# Tuning a minibinder against the immunity protein Imm1

On a loop of Imm1, an immunity protein from Glycomyces, sits a tyrosine that offers a partner both a ring to lean on and a hydroxyl for hydrogen bonding. Imm1 is our target, and a helical minibinder of 77 residues is modelled against this part of its surface. Every structure and every effect on binding described here comes from computation, not from experiment.

Target sequence, possibly one domain of the protein: MSVRAYFRPGHAETPLLAATAAELGGIIDDLLVQPYEFSMANLYIAERESEDPVVELSVGLDPERGVGSLQFLSGEGRWFSKGRTSTYDEVVYCYYGSGCAYPRDSEVTVDAVRSAVAQFLETDGERPSSVDWQEA

Starting binder: GDEEELEELIDKNGDKMKESLKSLKNIFQFERGHIYPSSQRQAYNYGVDIEDALEVFRLLKEMAPDEALEFLKEVSQ

The tyrosine is the target's Tyr96, and the binder's helix 2 lies against it. Each trial alters the working design, meaning the best binder so far, and is compared with it.

## Helix 2 and the target's loops

Trial 1 makes the change E31Y, and binding is probably far looser than in the working design. The binder's Glu31, on helix 2, rests against the target's Pro9, Gly10, Ala12 and Tyr96. It hydrogen-bonds to Tyr96 and to the backbone of Gly10, His11 and Ala12. The tyrosine variant cannot be placed reliably, perhaps because a bulky ring cannot reproduce that arrangement.

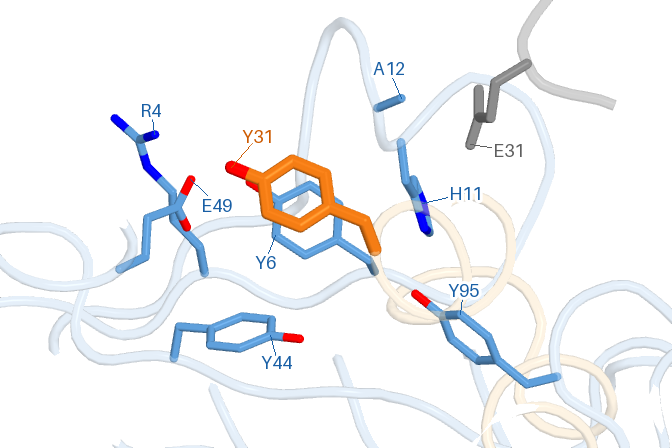
E31Y, overlaid on the earlier pose, is shown with target residues including Tyr6, His11 and Ala12, with the old side chain gray, the new one orange and the target blue. Here and below, any dashes link polar atoms that lie close in one sampled model; the discussion ignores those that don't recur across predictions.

In trial 2, the E31Q change is predicted to hurt binding badly, and the pose is again uncertain. Glutamine keeps glutamate's size but trades its charged carboxylate for a neutral amide. A carboxylate is well suited to accepting hydrogen bonds from successive backbone NH groups, so shape alone seems insufficient here.

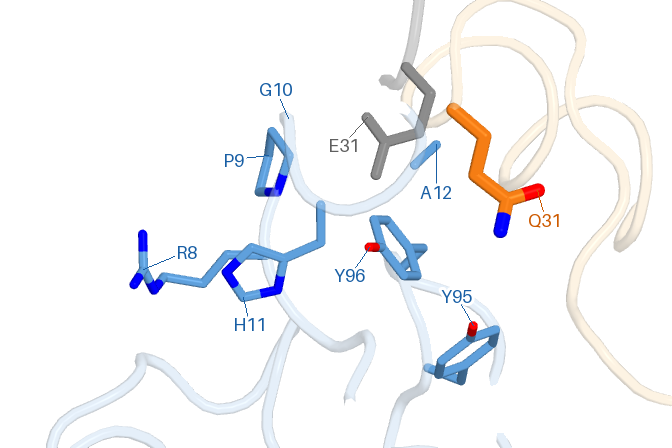
E31Q is shown with the target's Arg8 to Ala12, Tyr95 and Tyr96.

Should F30Y and E31H be made together, as in trial 3, recognition of the target is expected to deteriorate sharply. The binder's Phe30 lies against the target's Pro9, Phe38 and Tyr96. No dependable pose emerges, and losing the carboxylate next door could explain that without any fault in Tyr30.

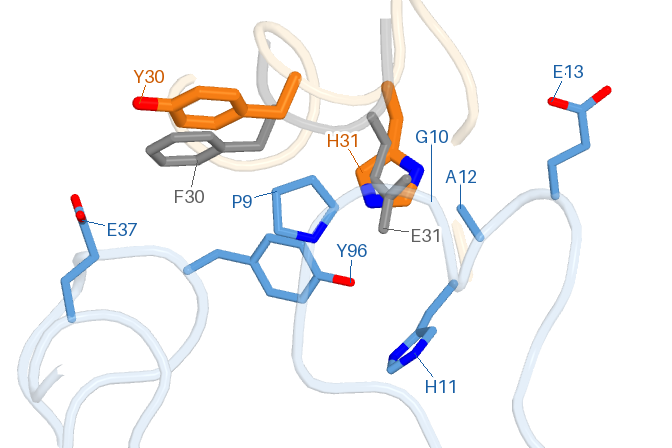
E31H and F30Y are overlaid on the earlier pose, with the target's Pro9 to Glu13 and Tyr96.

Trial 4 puts E31L on the binder, and predicted binding is far down, with no settled pose. Leucine could offer hydrophobic contact, but its side chain has nothing with which to hydrogen-bond to the target's backbone.

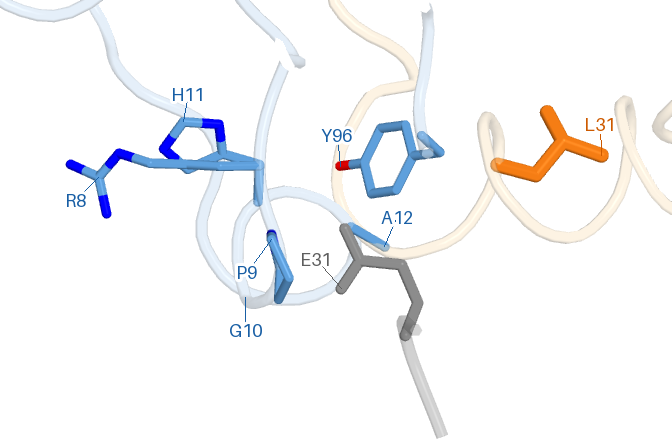
E31L is overlaid on the earlier pose, with the target's Arg8 to Ala12 and Tyr96.

Trial 5 pairs I27T with E31A, which is probably far looser than the working design. The binder's Ile27, a helical turn before Glu31, nestles against the target's Tyr95 and Tyr96. Threonine is smaller and more polar, while alanine removes the carboxylate, so either could account for the uncertain placement.

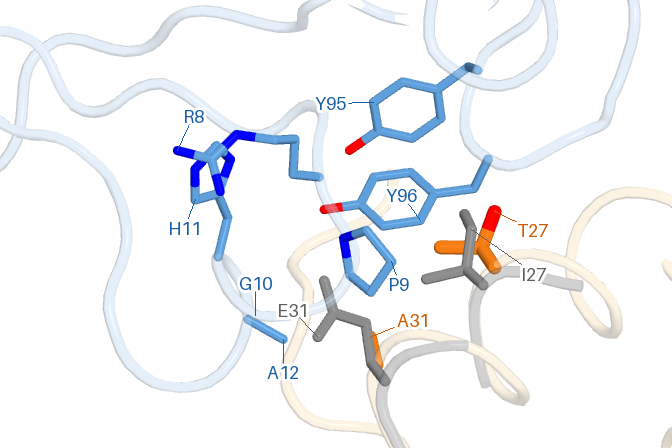
E31A and I27T are shown with the target's Arg8 to Ala12, Tyr95 and Tyr96.

In trial 6, the changes N26L, E31P, P37F and L54I are predicted to hurt binding severely. The binder's Asn26 hydrogen-bonds to the target's Ser98, while Pro37 and Leu54 only graze the target's Glu49 and Asp52. Proline at 31 removes the carboxylate and may distort helix 2, a plausible though unisolated reason that no clear pose emerges.

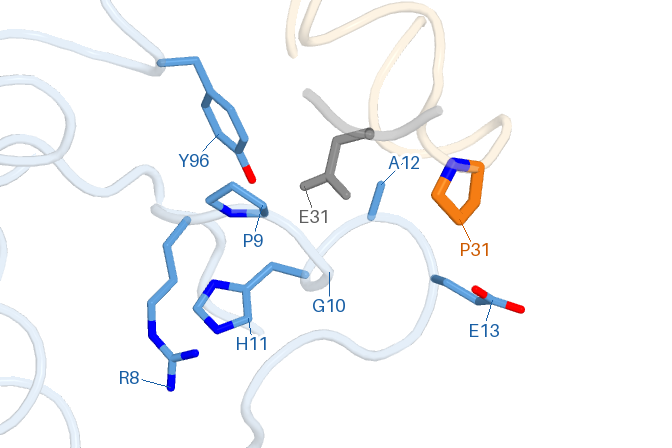
E31P is overlaid on the earlier pose, with the target's Arg8 to Glu13 and Tyr96.

Should F30P be made, as in trial 7, recognition is expected to deteriorate greatly, and the complex becomes uncertain. Proline takes away the ring that meets the target's Pro9, Phe38 and Tyr96. It also lacks the backbone NH a helix uses, so both packing and fold may suffer.

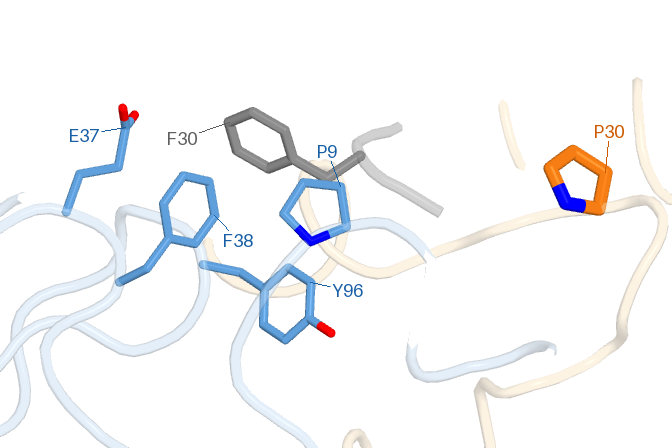
F30P is overlaid on the earlier pose, with the target's Pro9, Glu37, Phe38 and Tyr96.

Trial 8 puts I27G on the binder: predicted binding falls steeply, and the pose is unreliable. Glycine leaves no side chain to meet the target's Tyr95 and Tyr96 and tends to loosen helices. The starting sequence remains the working design.

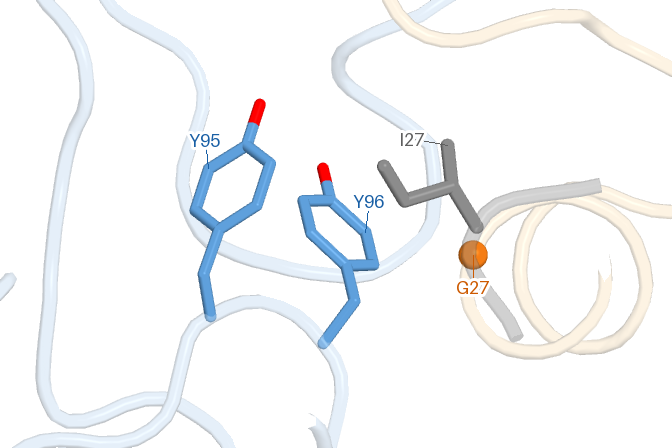
I27G is shown with the target's Tyr95 and Tyr96.

## Helix 3, helix 2 and the target's strands

Trial 9 makes R41W, and binding is probably tighter than in the working design. On helix 3, the binder's Arg41 lies against the target's Glu56, without a salt bridge. Tryptophan keeps that contact and also reaches the target's Met40 and Cys100, while the binder's Ser39 gains hydrogen bonds to the target's Asp52. The broad indole presumably covers this partly nonpolar surface better. R41W enters the working design.

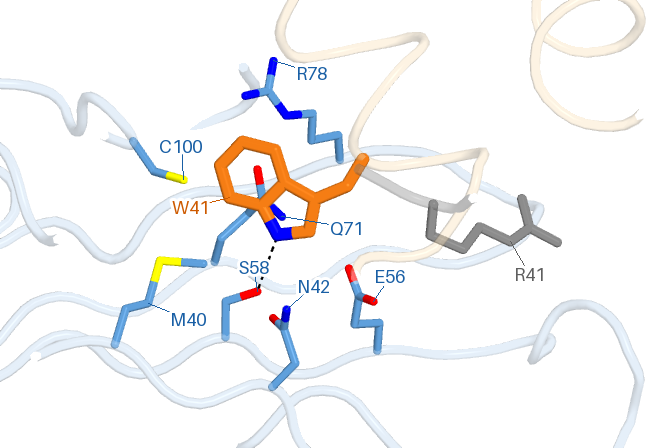
R41W is shown with target residues including Met40, Asn42, Glu56 and Cys100.

In trial 10, the changes S23D, F30I, E31N and K61N are predicted to hurt binding greatly, leaving no credible pose. The binder's Ser23 and Lys61 only brush the target's Ser98 and Glu51. Likelier causes are the loss of the ring at 30 and the short, neutral side chain at 31.

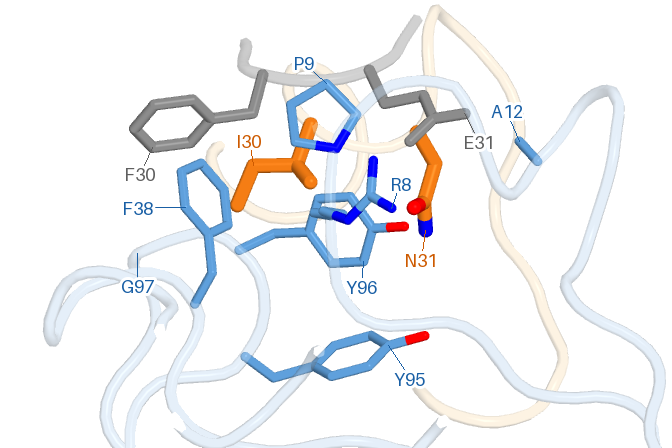
E31N and F30I are overlaid on the earlier pose, with target residues including Pro9, Ala12, Phe38 and Tyr96.

Should N26K and S38E be made, as in trial 11, recognition is expected to deteriorate sharply. The binder's Asn26 now only skims the target's Tyr96 to Ser98, but Ser38, in the loop before helix 3, hydrogen-bonds to the target's Glu56 through both backbone and side chain. A glutamate there might repel Glu56, though the uncertain pose and the paired changes leave this open.

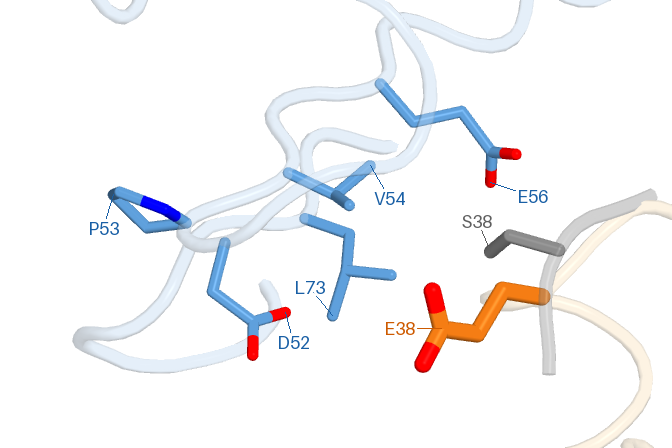
S38E is shown with target residues including Asp52, Val54 and Glu56.

Trial 12 puts F30Y and E31M on the binder, and predicted binding is far down, without a trustworthy pose. Methionine has the reach of glutamate but cannot stand in for its hydrogen bonds to the target's backbone. That likely masks whatever Tyr30 does.

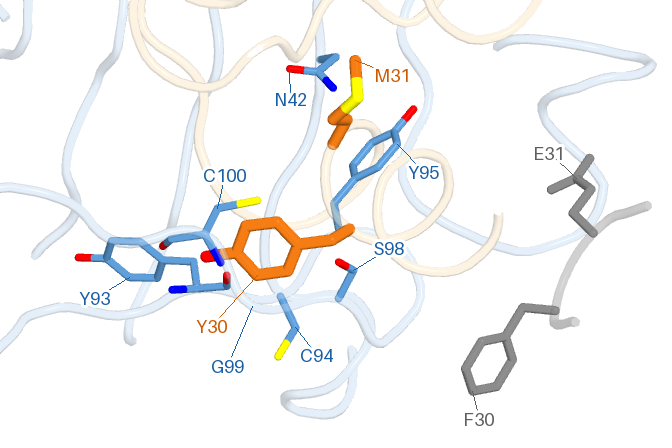
E31M and F30Y are overlaid on the earlier pose, with target residues including Tyr95, Ser98 and Cys100.

Trial 13 makes Q40P, which is probably far looser than the working design. The binder's Gln40, on helix 3, lightly touches the target's Pro53, Val54, Leu73 and Ser74, whereas proline makes no lasting contact. The binder shifts, losing hydrogen bonds from its Ser38 backbone to the target's Glu56 and from Ser39 to Asp52. New contacts, including a salt bridge from its Lys61 to the target's Glu51, do not compensate. Proline may be reshaping the approach to helix 3.

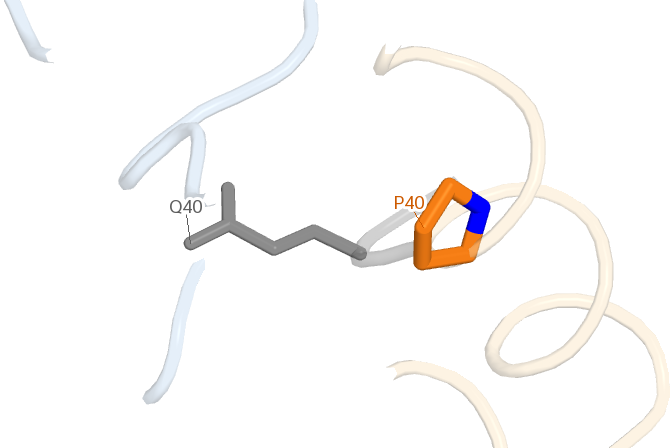
Q40P is shown with the old binder overlaid on the new pose and no target residue near enough to draw.

## The binder's connecting loop and its flanks

In trial 14, the changes N26K, F30Y, T36 in place of Tyr36 (Y36T) and L54K are predicted to help binding greatly. Lys26 hydrogen-bonds to the backbone of the target's Gly97, and Tyr30 meets Pro9 as well as Phe38 and Tyr96. Where the binder's Tyr36 only grazed the target's Tyr44, the smaller Thr36 settles against Tyr6, Ala12 and Tyr96 and hydrogen-bonds to Tyr95. On helix 4, Lys54 adds a salt bridge to its contact with the target's Asp52.

The binder's His34 gains a hydrogen bond to the target's Glu13, and Pro37 closes on the target's Tyr6 and Tyr44, although the Ser38 backbone and Ser39 lose their hydrogen bonds. No single change can claim the credit, and all four enter the working design. N26K and F30Y appeared earlier in poorly scoring combinations, which shows how little such combinations say about each member.

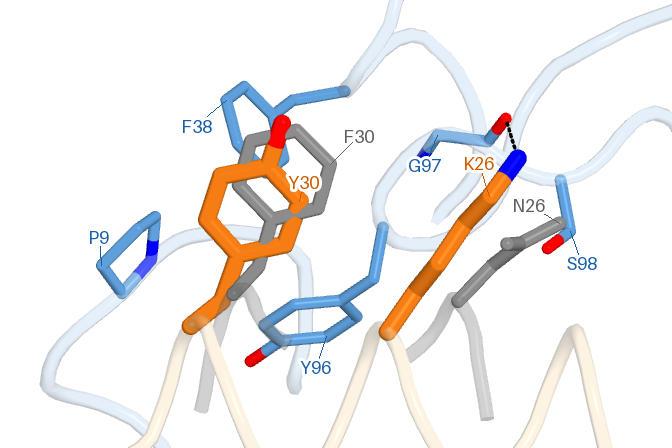
F30Y and N26K are shown with the target's Pro9, Phe38, Tyr96, Gly97 and Ser98.

Should T36W, P37R, S38Y and K54Y be made, as in trial 15, recognition is expected to deteriorate greatly. Trp36 touches the target's Tyr6 and Tyr44 but gives up Ala12, Tyr96 and the hydrogen bond to Tyr95. Arg37 leaves proline's partners for the target's Val54, Tyr38 finds no stable contact, and Tyr54 loses the salt bridge. Lys26 also lets go of the target's Gly97. The loop may not accommodate so much bulk, but the causes cannot be separated.

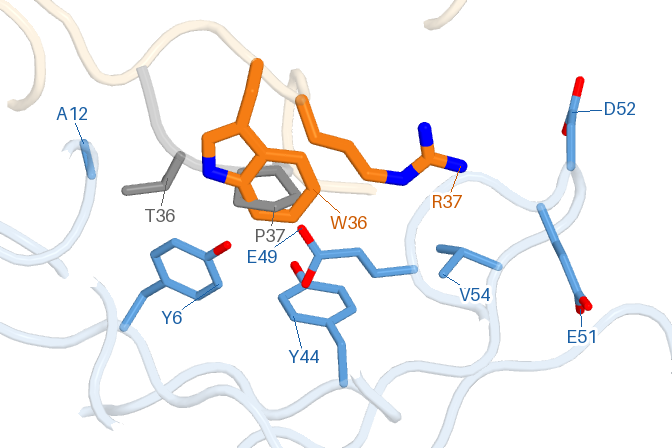
P37R and T36W are shown with target residues including Tyr6, Ala12, Tyr44 and Val54.

Trial 16 puts T36Y on the binder, and predicted binding is down. This reversal tests position 36 alone. Of threonine's partners on the target, tyrosine retains only Tyr6. The binder's His34 loses its hydrogen bond to the target's Glu13, and Pro37 no longer nestles against the target's Tyr6 and Tyr44. A compact side chain seems to let the whole loop sit closer, so Thr36 stays.

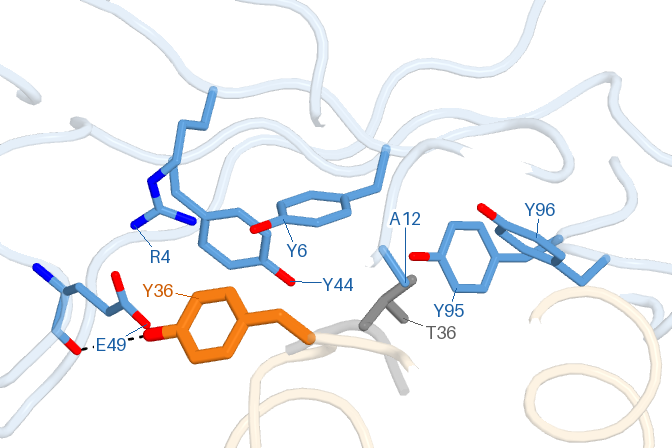
T36Y is shown with target residues including Tyr6, Ala12, Tyr95 and Tyr96.

Trial 17 combines P37S and K61R, and binding is probably tighter than in the working design. Ser37 only brushes the target's Tyr44 and Tyr95, giving up proline's packing and backbone hydrogen bond, and neither residue at 61 holds a contact. Nearby, the Thr36 backbone gains a hydrogen bond to the target's Tyr95, Ser38 bonds to Glu56, and His34 moves from Glu13 to Ala12. The binder's Ser23 loses a hydrogen bond to the target's Ser98. The changed residues' own contacts do not explain the gain, though a more flexible loop might. Both changes are kept.

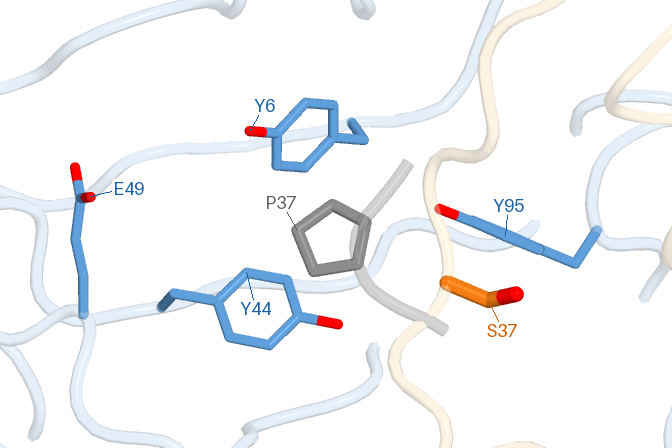
P37S is shown with the target's Tyr6, Tyr44, Glu49 and Tyr95.

In trial 18, the changes I27A and S38D are predicted to hurt binding severely, and the pose becomes uncertain. Alanine shrinks the side chain that meets the target's Tyr95 and Tyr96, while aspartate replaces a hydrogen-bond partner of the target's Glu56 with a like charge. Either could be responsible, and neither is kept.

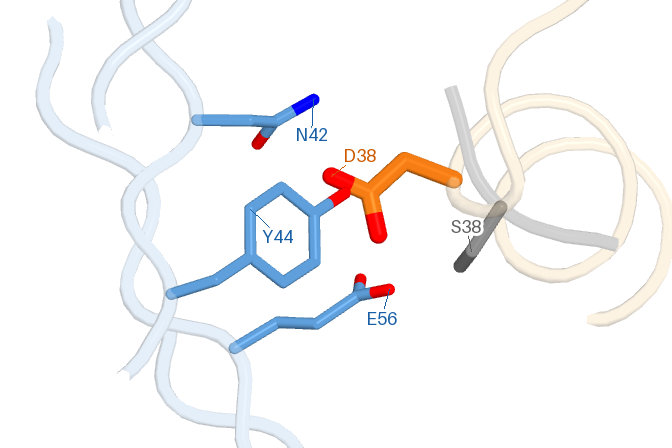
S38D is overlaid on the earlier pose, with the target's Asn42, Tyr44 and Glu56.

## The assembled interface

The best design overall comes from trial 17 and carries N26K, F30Y, Y36T, P37S, R41W, L54K and K61R. Its interface is modelled confidently, and it is predicted to bind far better than the starting binder.

Final binder: GDEEELEELIDKNGDKMKESLKSLKKIFQYERGHITSSSQWQAYNYGVDIEDAKEVFRLLREMAPDEALEFLKEVSQ

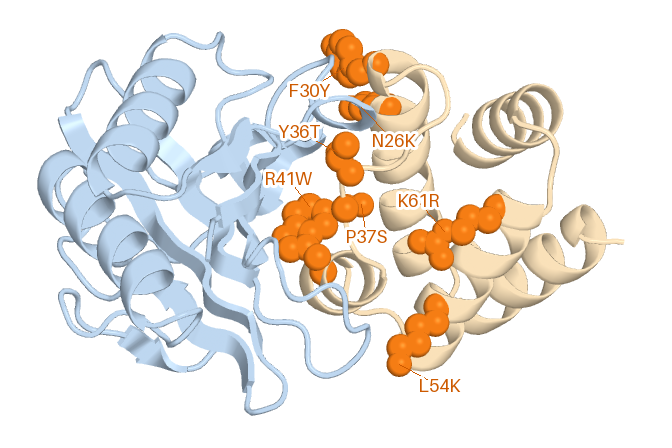
The final complex shows the target in pale blue, the binder in pale orange and the side chains that differ from the start as orange spheres.

## What the predictions favor against Imm1

Above all, the predictions favor glutamate at binder position 31, hydrogen-bonded to the target's Gly10 to Ala12 backbone and to Tyr96. Every variant lacking it fares far worse, even with glutamine. Beside it, they favor isoleucine's hydrophobic bulk at 27 and an aromatic ring at 30, both against the target's Tyr96.

Single changes support a compact threonine at 36, near the target's Tyr95, and tryptophan at 41, which ends up against the target's Met40, Asn42, Tyr95 and Cys100. Lysines at 26 and 54, reaching the target's Gly97 backbone and Asp52, and serine at 37 have support only in combination. The binder's Tyr44, against the target's Leu73 and Arg78, goes untested.

The predictions disfavor replacing Glu31, shrinking Ile27, putting proline at 30 or 40, and placing large rings at 36. More tentatively, they favor serine at 38 over an acidic residue that would face the target's Glu56.